# Reading an antibody interface, one side chain at a time

The target here is a bacterial integron cassette protein, and the binder is an antibody Fv, made of paired heavy and light variable domains.

Target sequence: MTLLTRGENTSIAEVTGISAIGLWLVAADREYFVPFADYPDFLQATVAQIYRVENPSPTQLYWPDLDVDIDLNALQEPERFPLVFQR

Starting design: VH: QVQLVQSGAEVKKPGASVKVSCKASGYTFTDHIINWMRQAPGQGLEWMGWIILENGLTTYADKFQGRVTFTLDTSISTAYMELSRLRSDDTAVYYCARQGFFGPGSHRAFDIWGQGTLVTVSS VL: DVVMTQSPLSLPVTLGQPASISCRSSQSLLTMSGKTVLHWYLQKPGQSPQLLIYLASKRFSGVPDRFSGSGSGTDFTLKISRVEAEDVGVYYCMQSYFLPLTFGQGTKLEIK

Backbone model:
């Protein structure tokens, strides 16, 4: 992290929605979909655990209560989830 | 006691489909993930994908996307793998294996394996 | 895809002697919490694979203590302190941190 970045404290990850097939989140001012088919660790999680997400680097998300690491570059497959991306 | 029992060997012609069953006993079927692997004769193991037993969600390895389908019949504690448009290089032993989830921080290893199902594809 | 590379591919060993098998991943398997998501399996002749070591170093239930695993990040080792006849078979490392899940090519352990 650089001390010269004015928006550093505003660049946080946030879960914005939970559905039967995955969750939506915002990170680095972009919206992402996390499919439960690829990340089944969320299926046993409480809502509180899902909403507690960290963004330790520009491309990495971490859920400390679930011990789940996600690379943002591994997301964004609209062909697999066409109904999700039409919403 | 705790085991996965697979269906018997199959001989198929190119272009056909095969459906392999994997029946669970000795534990609660829906608490786990079933992975499917294959092993060509004299070769190593290859992961094909998984099915989440709680809700039937599937993930397929890219190589098999569009040719493989995983399904469940929870009433008889059985998972199925169907591979279509068979080729001679699909000849392999197909395995199912249980991935143990015991809550957050699961180890994601395969602790129970089926005995394997030989599928031979020949003209 | 994460490539898992084993060496050696063939390992002849004298009974009672130690054996060591190496596995290398093309990407780090170390999680944010410090877990190493690498596992070892043994496939004995004519059998399906069986779990030996999970999370790089933890022995699965019923596995003899002559088996040990070590490593972190990208370099991993399975050791057998004293090889017995029942240890014959093919050893596979597997990573399950990244999709798709991937195996090493296997190391065939034989008694010479």

All structures and outcomes below are computed, and none has been checked by experiment. Binder residues carry H: for the heavy chain or L: for the light chain, while target residues have no prefix. Numbering runs sequentially along each chain.

The starting design rests on two patches. The heavy chain covers the stretch from Phe36 to Leu43, where H:Ile33, H:Trp50, H:Ile52 and H:Phe101 gather around Pro40. H:Trp50 and H:Thr59 hydrogen-bond to the backbone of Ala37, and H:Arg108 forms a salt bridge with Asp41. The light chain, mostly through its CDR-L1 loop, meets Pro56, Tyr62 and the acidic Asp67 and Asp69.

Each variant makes one replacement in the parent, meaning the best design so far.

## 1. H:Pro104Gly

H:Pro104, in CDR-H3, rests against Leu66. With glycine there, predicted affinity decreases, and the parent stays.

The variant cannot be placed reliably on the target. Glycine removes both a nonpolar ring and a restraint on the backbone, so a looser loop is one plausible cause.

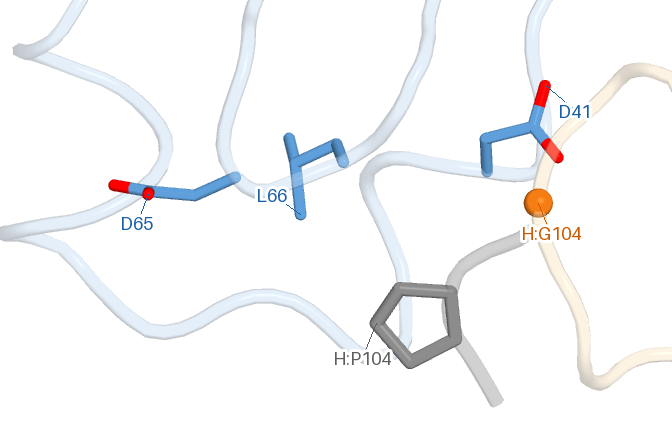
H:Pro104Gly laid onto the parent's pose near Asp41, Asp65 and Leu66, with the old residue gray, the new one orange and target residues blue. Only one of the repeated predictions is pictured each time, with dashes for its possible hydrogen bonds; the discussion ignores those that don't recur across predictions.

## 2. L:Met32Tyr

In CDR-L1, L:Met32 lies against Pro56, Tyr62 and Asp69, and its backbone hydrogen-bonds to Asp69. The tyrosine variant is predicted to bind more tightly and becomes the parent.

The new ring contacts Pro56, Gln60 and Tyr62. Its neighbors adjust: L:Thr31 engages Asp69 and L:Ser33 meets Tyr62, while hydrogen bonds from L:Ser33 to Asp67 and from L:Tyr97 to Asp69 disappear. A flat aromatic ring probably suits the proline and tyrosine surface better than flexible methionine does.

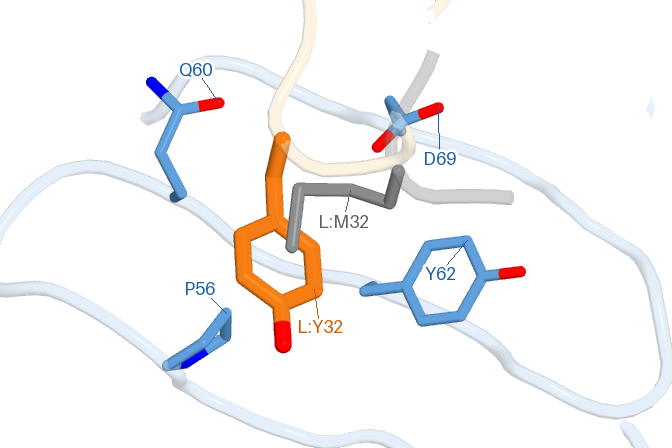
L:Met32Tyr beside target residues Pro56, Gln60, Tyr62 and Asp69.

## 3. L:Ser33Val

Next along the loop, L:Ser33 touches Tyr62 and hydrogen-bonds to Asp69 through both backbone and side chain. Predicted affinity decreases sharply with valine, so serine stays.

No dependable pose emerges. Valine has no hydroxyl to offer the aspartate, and its branched shape may also crowd the site.

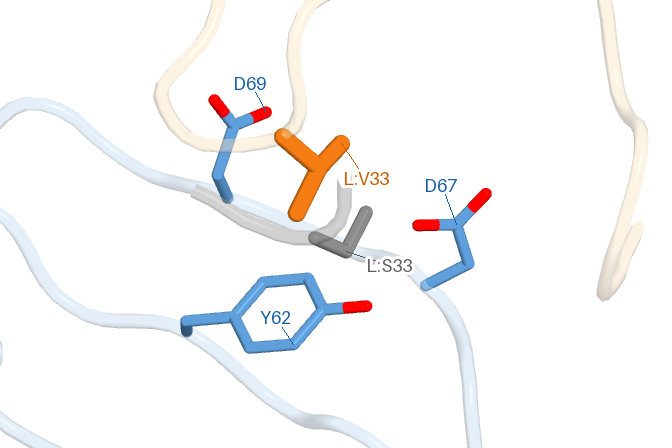
L:Ser33Val with the target's Tyr62, Asp67 and Asp69.

## 4. H:Leu57Gln

H:Leu57 in CDR-H2 covers Phe36 and Ala37. Replacing it with glutamine gives a design that is predicted to bind more weakly and is set aside.

Glutamine still reaches Ala37 but leaves Phe36, and across the interface L:Tyr97 loses a hydrogen bond to the Asp71 backbone. A polar amide is likely a poorer partner than leucine for the phenyl ring.

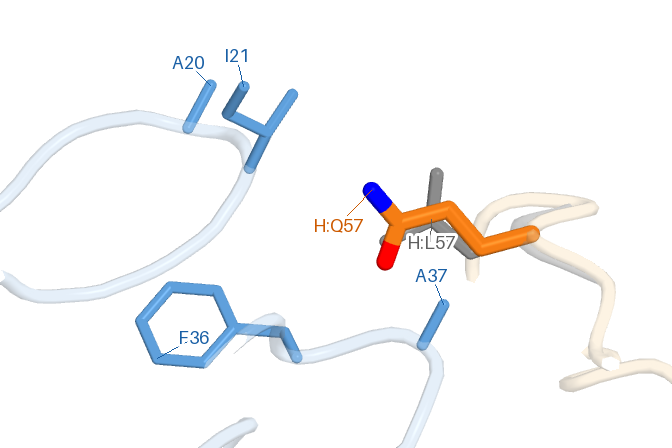
H:Leu57Gln near Ala20, Ile21, Phe36 and Ala37 of the target.

## 5. H:Gly105Tyr

H:Gly105, in CDR-H3, has no lasting contact with the target. Tyrosine leaves predicted affinity essentially unchanged, and the parent keeps its glycine.

The added ring leans on Asp41, and the backbone of L:Tyr32 gains a hydrogen bond to Asp69. Extra contact need not help, and here the cost of shielding a charged group from water may offset any benefit.

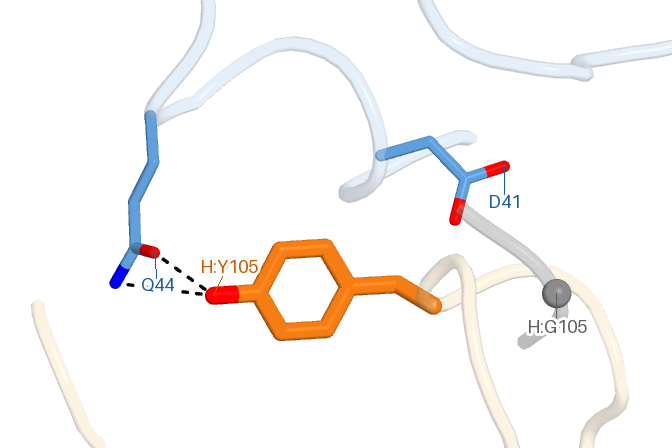
H:Gly105Tyr near Asp41 and Gln44, with the parent laid onto the variant's pose.

## 6. H:Arg108Ser

In the current parent, H:Arg108 of CDR-H3 only grazes Asp38, Tyr39 and Asp41. Predicted affinity holds about level with serine, and the replacement is not carried forward.

Serine makes no persistent contact. Hydrogen bonds appear from H:Glu54 to Gln44, from the H:Gly105 backbone to Asp41 and from the L:Tyr32 backbone to Asp69, while L:Tyr97 loses its bond to Asp71. The arginine may contribute little, or these shifts may make up for it.

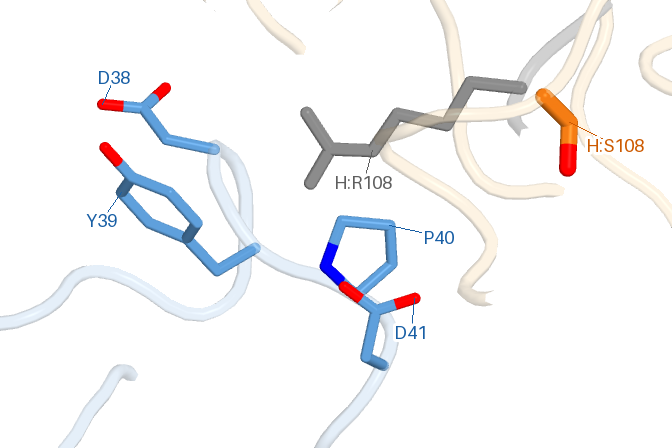
H:Arg108Ser alongside Asp38, Tyr39, Pro40 and Asp41.

## 7. L:Ser33Thr

This replacement puts threonine at L:Ser33, which sits against Tyr62 and hydrogen-bonds to Asp69. The variant is predicted to bind more weakly, and serine remains.

Threonine keeps the Tyr62 contact but bonds to Asp67 instead. Asp69 gains the L:Tyr32 backbone as a partner, yet loses its hydrogen bond with L:Thr31 and its salt bridge with L:Lys35. The bond from L:Tyr97 to Asp71 also goes. Taken with valine, this suggests that branching fits poorly here and that a hydroxyl softens the penalty.

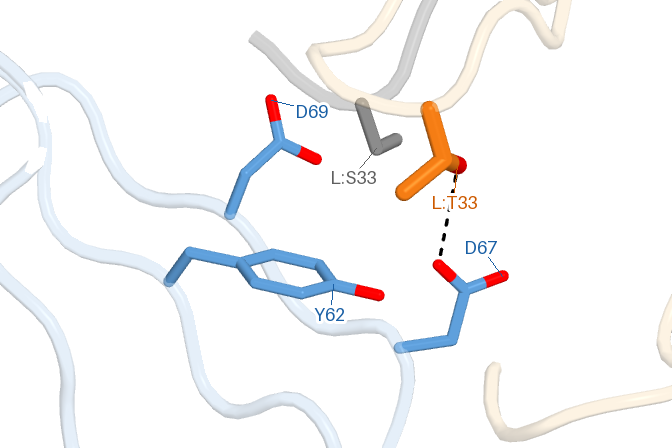
L:Ser33Thr among target residues Tyr62, Asp67 and Asp69.

## 8. L:Phe98Glu

L:Phe98, in CDR-L3, lies over Asp71 and Ala74. Glutamate brings a large decrease in predicted affinity and is dropped.

The modelled pose is too uncertain to read. Losing a broad nonpolar face and placing a negative charge beside Asp71 could both contribute.

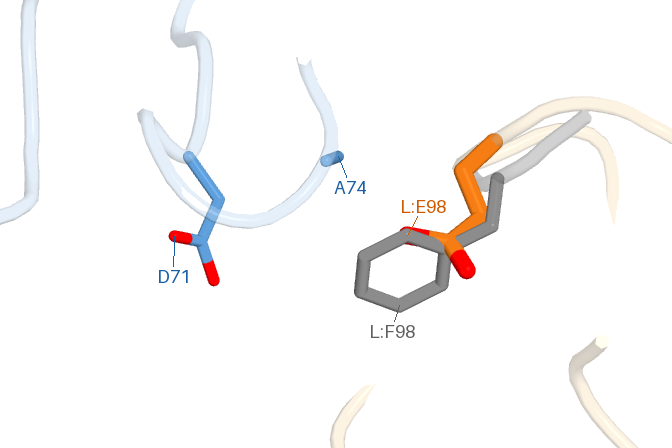
L:Phe98Glu next to the target's Asp71 and Ala74.

## 9. H:Ile52Phe

H:Ile52 of CDR-H2 nestles among Ala37, Pro40 and Leu43. When phenylalanine takes its place, predicted affinity decreases, so isoleucine is retained.

The ring touches Pro40 and Leu43 but no longer Ala37. Since both side chains are hydrophobic, shape is the likely difference.

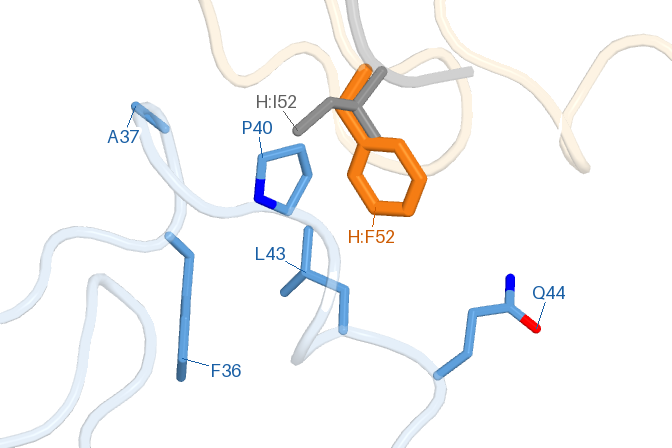
H:Ile52Phe with Phe36, Ala37, Pro40, Leu43 and Gln44.

## 10. L:Val37Tyr

L:Val37 belongs to CDR-L1 and makes no consistent contact with the target. With tyrosine, predicted affinity increases, and this variant becomes the parent.

The tyrosine does not engage the target either. Nearby, Asp69 trades a hydrogen bond with L:Thr31 for one with the L:Tyr32 backbone. That trade also occurs in variant 7, so the contacts do not explain the gain. The larger residue may support the loop from within the antibody.

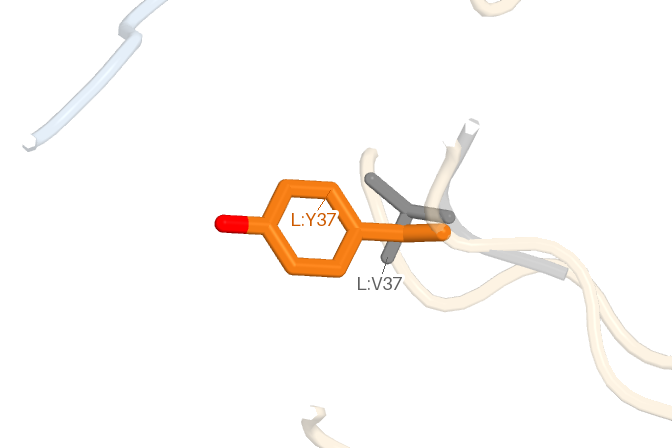
L:Val37Tyr, with no target residue close enough to be drawn.

## 11. L:Tyr32Glu

L:Tyr32 now rests on Pro56 and Tyr62, with its backbone bonded to Asp69. The glutamate variant is predicted to bind far more weakly, leaving the parent in place.

Its position on the target is unresolved. The replacement removes the ring and brings a negative charge to an already acidic patch, and either could be costly.

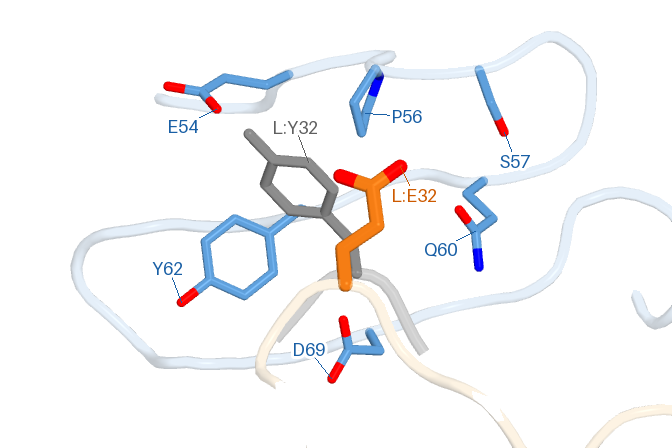
L:Tyr32Glu laid onto the parent's pose, near Glu54, Pro56, Ser57, Gln60, Tyr62 and Asp69 of the target.

## 12. L:Lys35Glu

L:Lys35 in CDR-L1 forms salt bridges with Asp67 and Asp69 and hydrogen-bonds to the Asp67 backbone. On replacement with glutamate, predicted affinity decreases steeply. Lysine stays.

There is no trustworthy pose to inspect, but repulsion is the natural inference, since a carboxylate takes the place of the positive charge that paired with the aspartates.

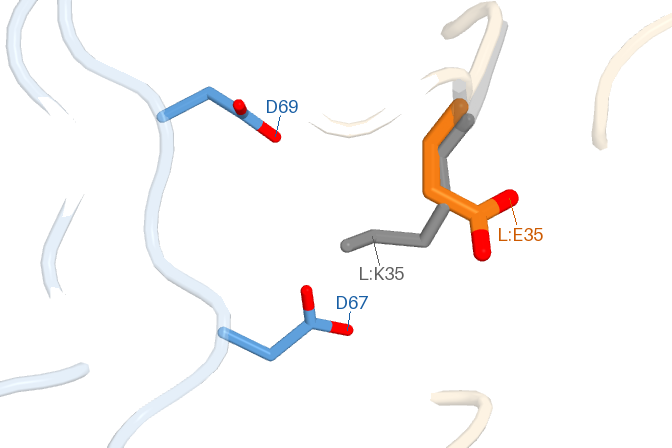
L:Lys35Glu laid onto the parent's pose beside Asp67 and Asp69.

## 13. L:Tyr97Met

In CDR-L3, L:Tyr97 lies along Asp69 and Asp71. The design with methionine is predicted to bind more weakly and is not kept.

Methionine only brushes Gln60 and Asp71, although H:Phe102 picks up a contact with Pro40 elsewhere. The slimmer side chain probably covers this polar surface less well, and it lacks tyrosine's hydrogen-bonding hydroxyl.

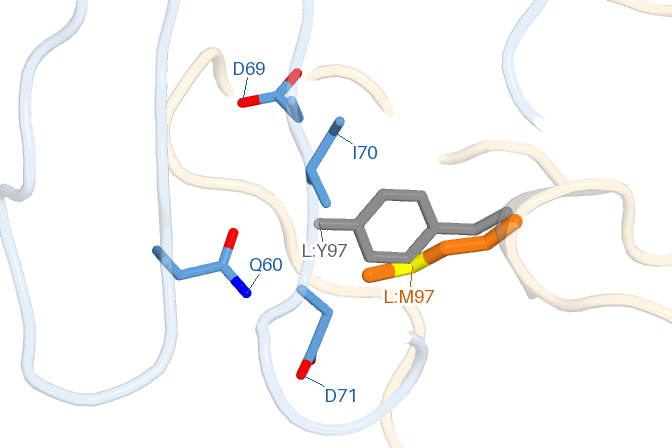
L:Tyr97Met with target residues Gln60, Asp69, Ile70 and Asp71.

## 14. H:Asn55Tyr

H:Asn55, in CDR-H2, makes only glancing contact with Leu43. Predicted affinity increases with tyrosine, which is carried into the new parent.

The tyrosine lies against Leu43 and hydrogen-bonds to its backbone. H:Leu57 now reaches Leu43 too, and H:Phe102 takes over from H:Phe101 at Pro40. The longer side chain seems to extend the hydrophobic cluster while satisfying a polar backbone group.

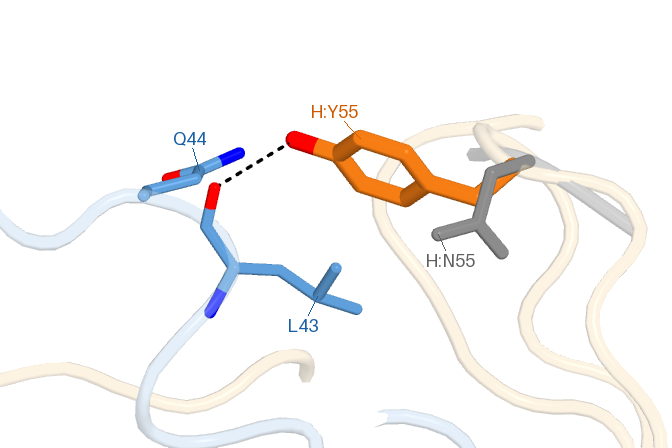
H:Asn55Tyr beside the target's Leu43 and Gln44.

## 15. L:Tyr32Arg

Here arginine replaces L:Tyr32, whose ring meets Pro56 and Tyr62 and whose backbone bonds to Asp69. Predicted affinity decreases greatly, and the parent stands.

Arginine still touches Pro56 and Tyr62, but the backbone bond is gone. L:Ser33 gives up its packing against Tyr62 and its own backbone bond to Asp69, hydrogen-bonding to Tyr62 and Asp67 instead. L:Thr31 leaves Asp69, and H:Arg108 gains a bond to the Asp67 backbone. The loop appears to seat less well without the ring, even with a charge that complements the patch.

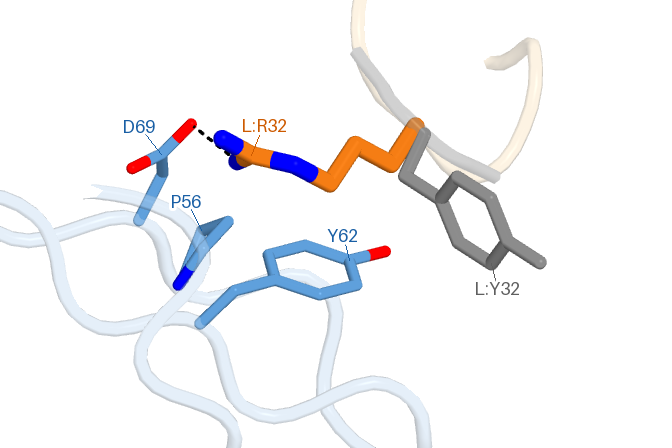
L:Tyr32Arg near Pro56, Tyr62 and Asp69, with the parent laid onto the variant's pose.

## 16. L:Tyr32Lys

Lysine goes into the same position, where L:Tyr32 contacts Pro56, Tyr62 and, through its backbone, Asp69. This variant is predicted to bind much more weakly, so tyrosine remains.

Lysine reaches Pro56 and Tyr62 without keeping the backbone bond. L:Ser33 comes away from Tyr62, and L:Lys35 loses its salt bridge to Asp69 and its bond to the Asp67 backbone. With methionine, glutamate, arginine and lysine all trailing tyrosine, the site likely prefers a neutral ring to a flexible chain, especially a charged one.

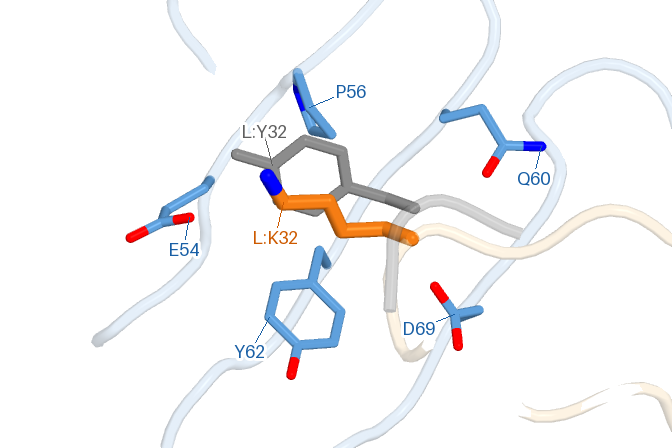
L:Tyr32Lys with the target's Glu54, Pro56, Gln60, Tyr62 and Asp69.

## The resulting design

The best design overall is variant 14, which carries L:Met32Tyr, L:Val37Tyr and H:Asn55Tyr. It is predicted to bind far more tightly than the start, and its interface is modelled with confidence.

Final sequence: VH: QVQLVQSGAEVKKPGASVKVSCKASGYTFTDHIINWMRQAPGQGLEWMGWIILEYGLTTYADKFQGRVTFTLDTSISTAYMELSRLRSDDTAVYYCARQGFFGPGSHRAFDIWGQGTLVTVSS VL: DVVMTQSPLSLPVTLGQPASISCRSSQSLLTYSGKTYLHWYLQKPGQSPQLLIYLASKRFSGVPDRFSGSGSGTDFTLKISRVEAEDVGVYYCMQSYFLPLTFGQGTKLEIK

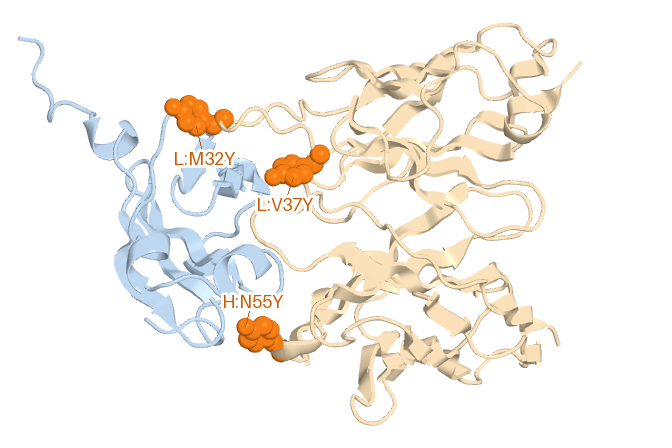
The whole final complex, with the target pale blue, the binder pale orange and side chains that differ from the start as orange spheres.

## What this target wants from a binder

Around Phe36, Ala37, Pro40 and Leu43, the predictions favor well-fitted hydrophobic side chains: isoleucine over phenylalanine at H:52, leucine over glutamine at H:57, and a tyrosine at H:55 that also reaches the target's backbone. H:Ile33, H:Trp50, H:Thr59 and L:Leu99 contact this stretch in both the starting and final designs, though no variant tests them.

Across Pro56, Tyr62 and the nearby aspartates, the predictions favor a neutral aromatic at L:32, a small unbranched hydroxyl residue at L:33, a positive lysine at L:35, and rings at L:97 and L:98. Tyrosine at L:37 appears to help indirectly. In CDR-H3, proline is preferred to glycine at H:104, while the replacements at H:105 and H:108 make little predicted difference.

The modelled results argue most strongly against glutamate near the target's aspartates, valine at L:33, and a charge of either sign at L:32. Even on this acidic surface, the value of a positive charge seems to depend on exactly where it sits.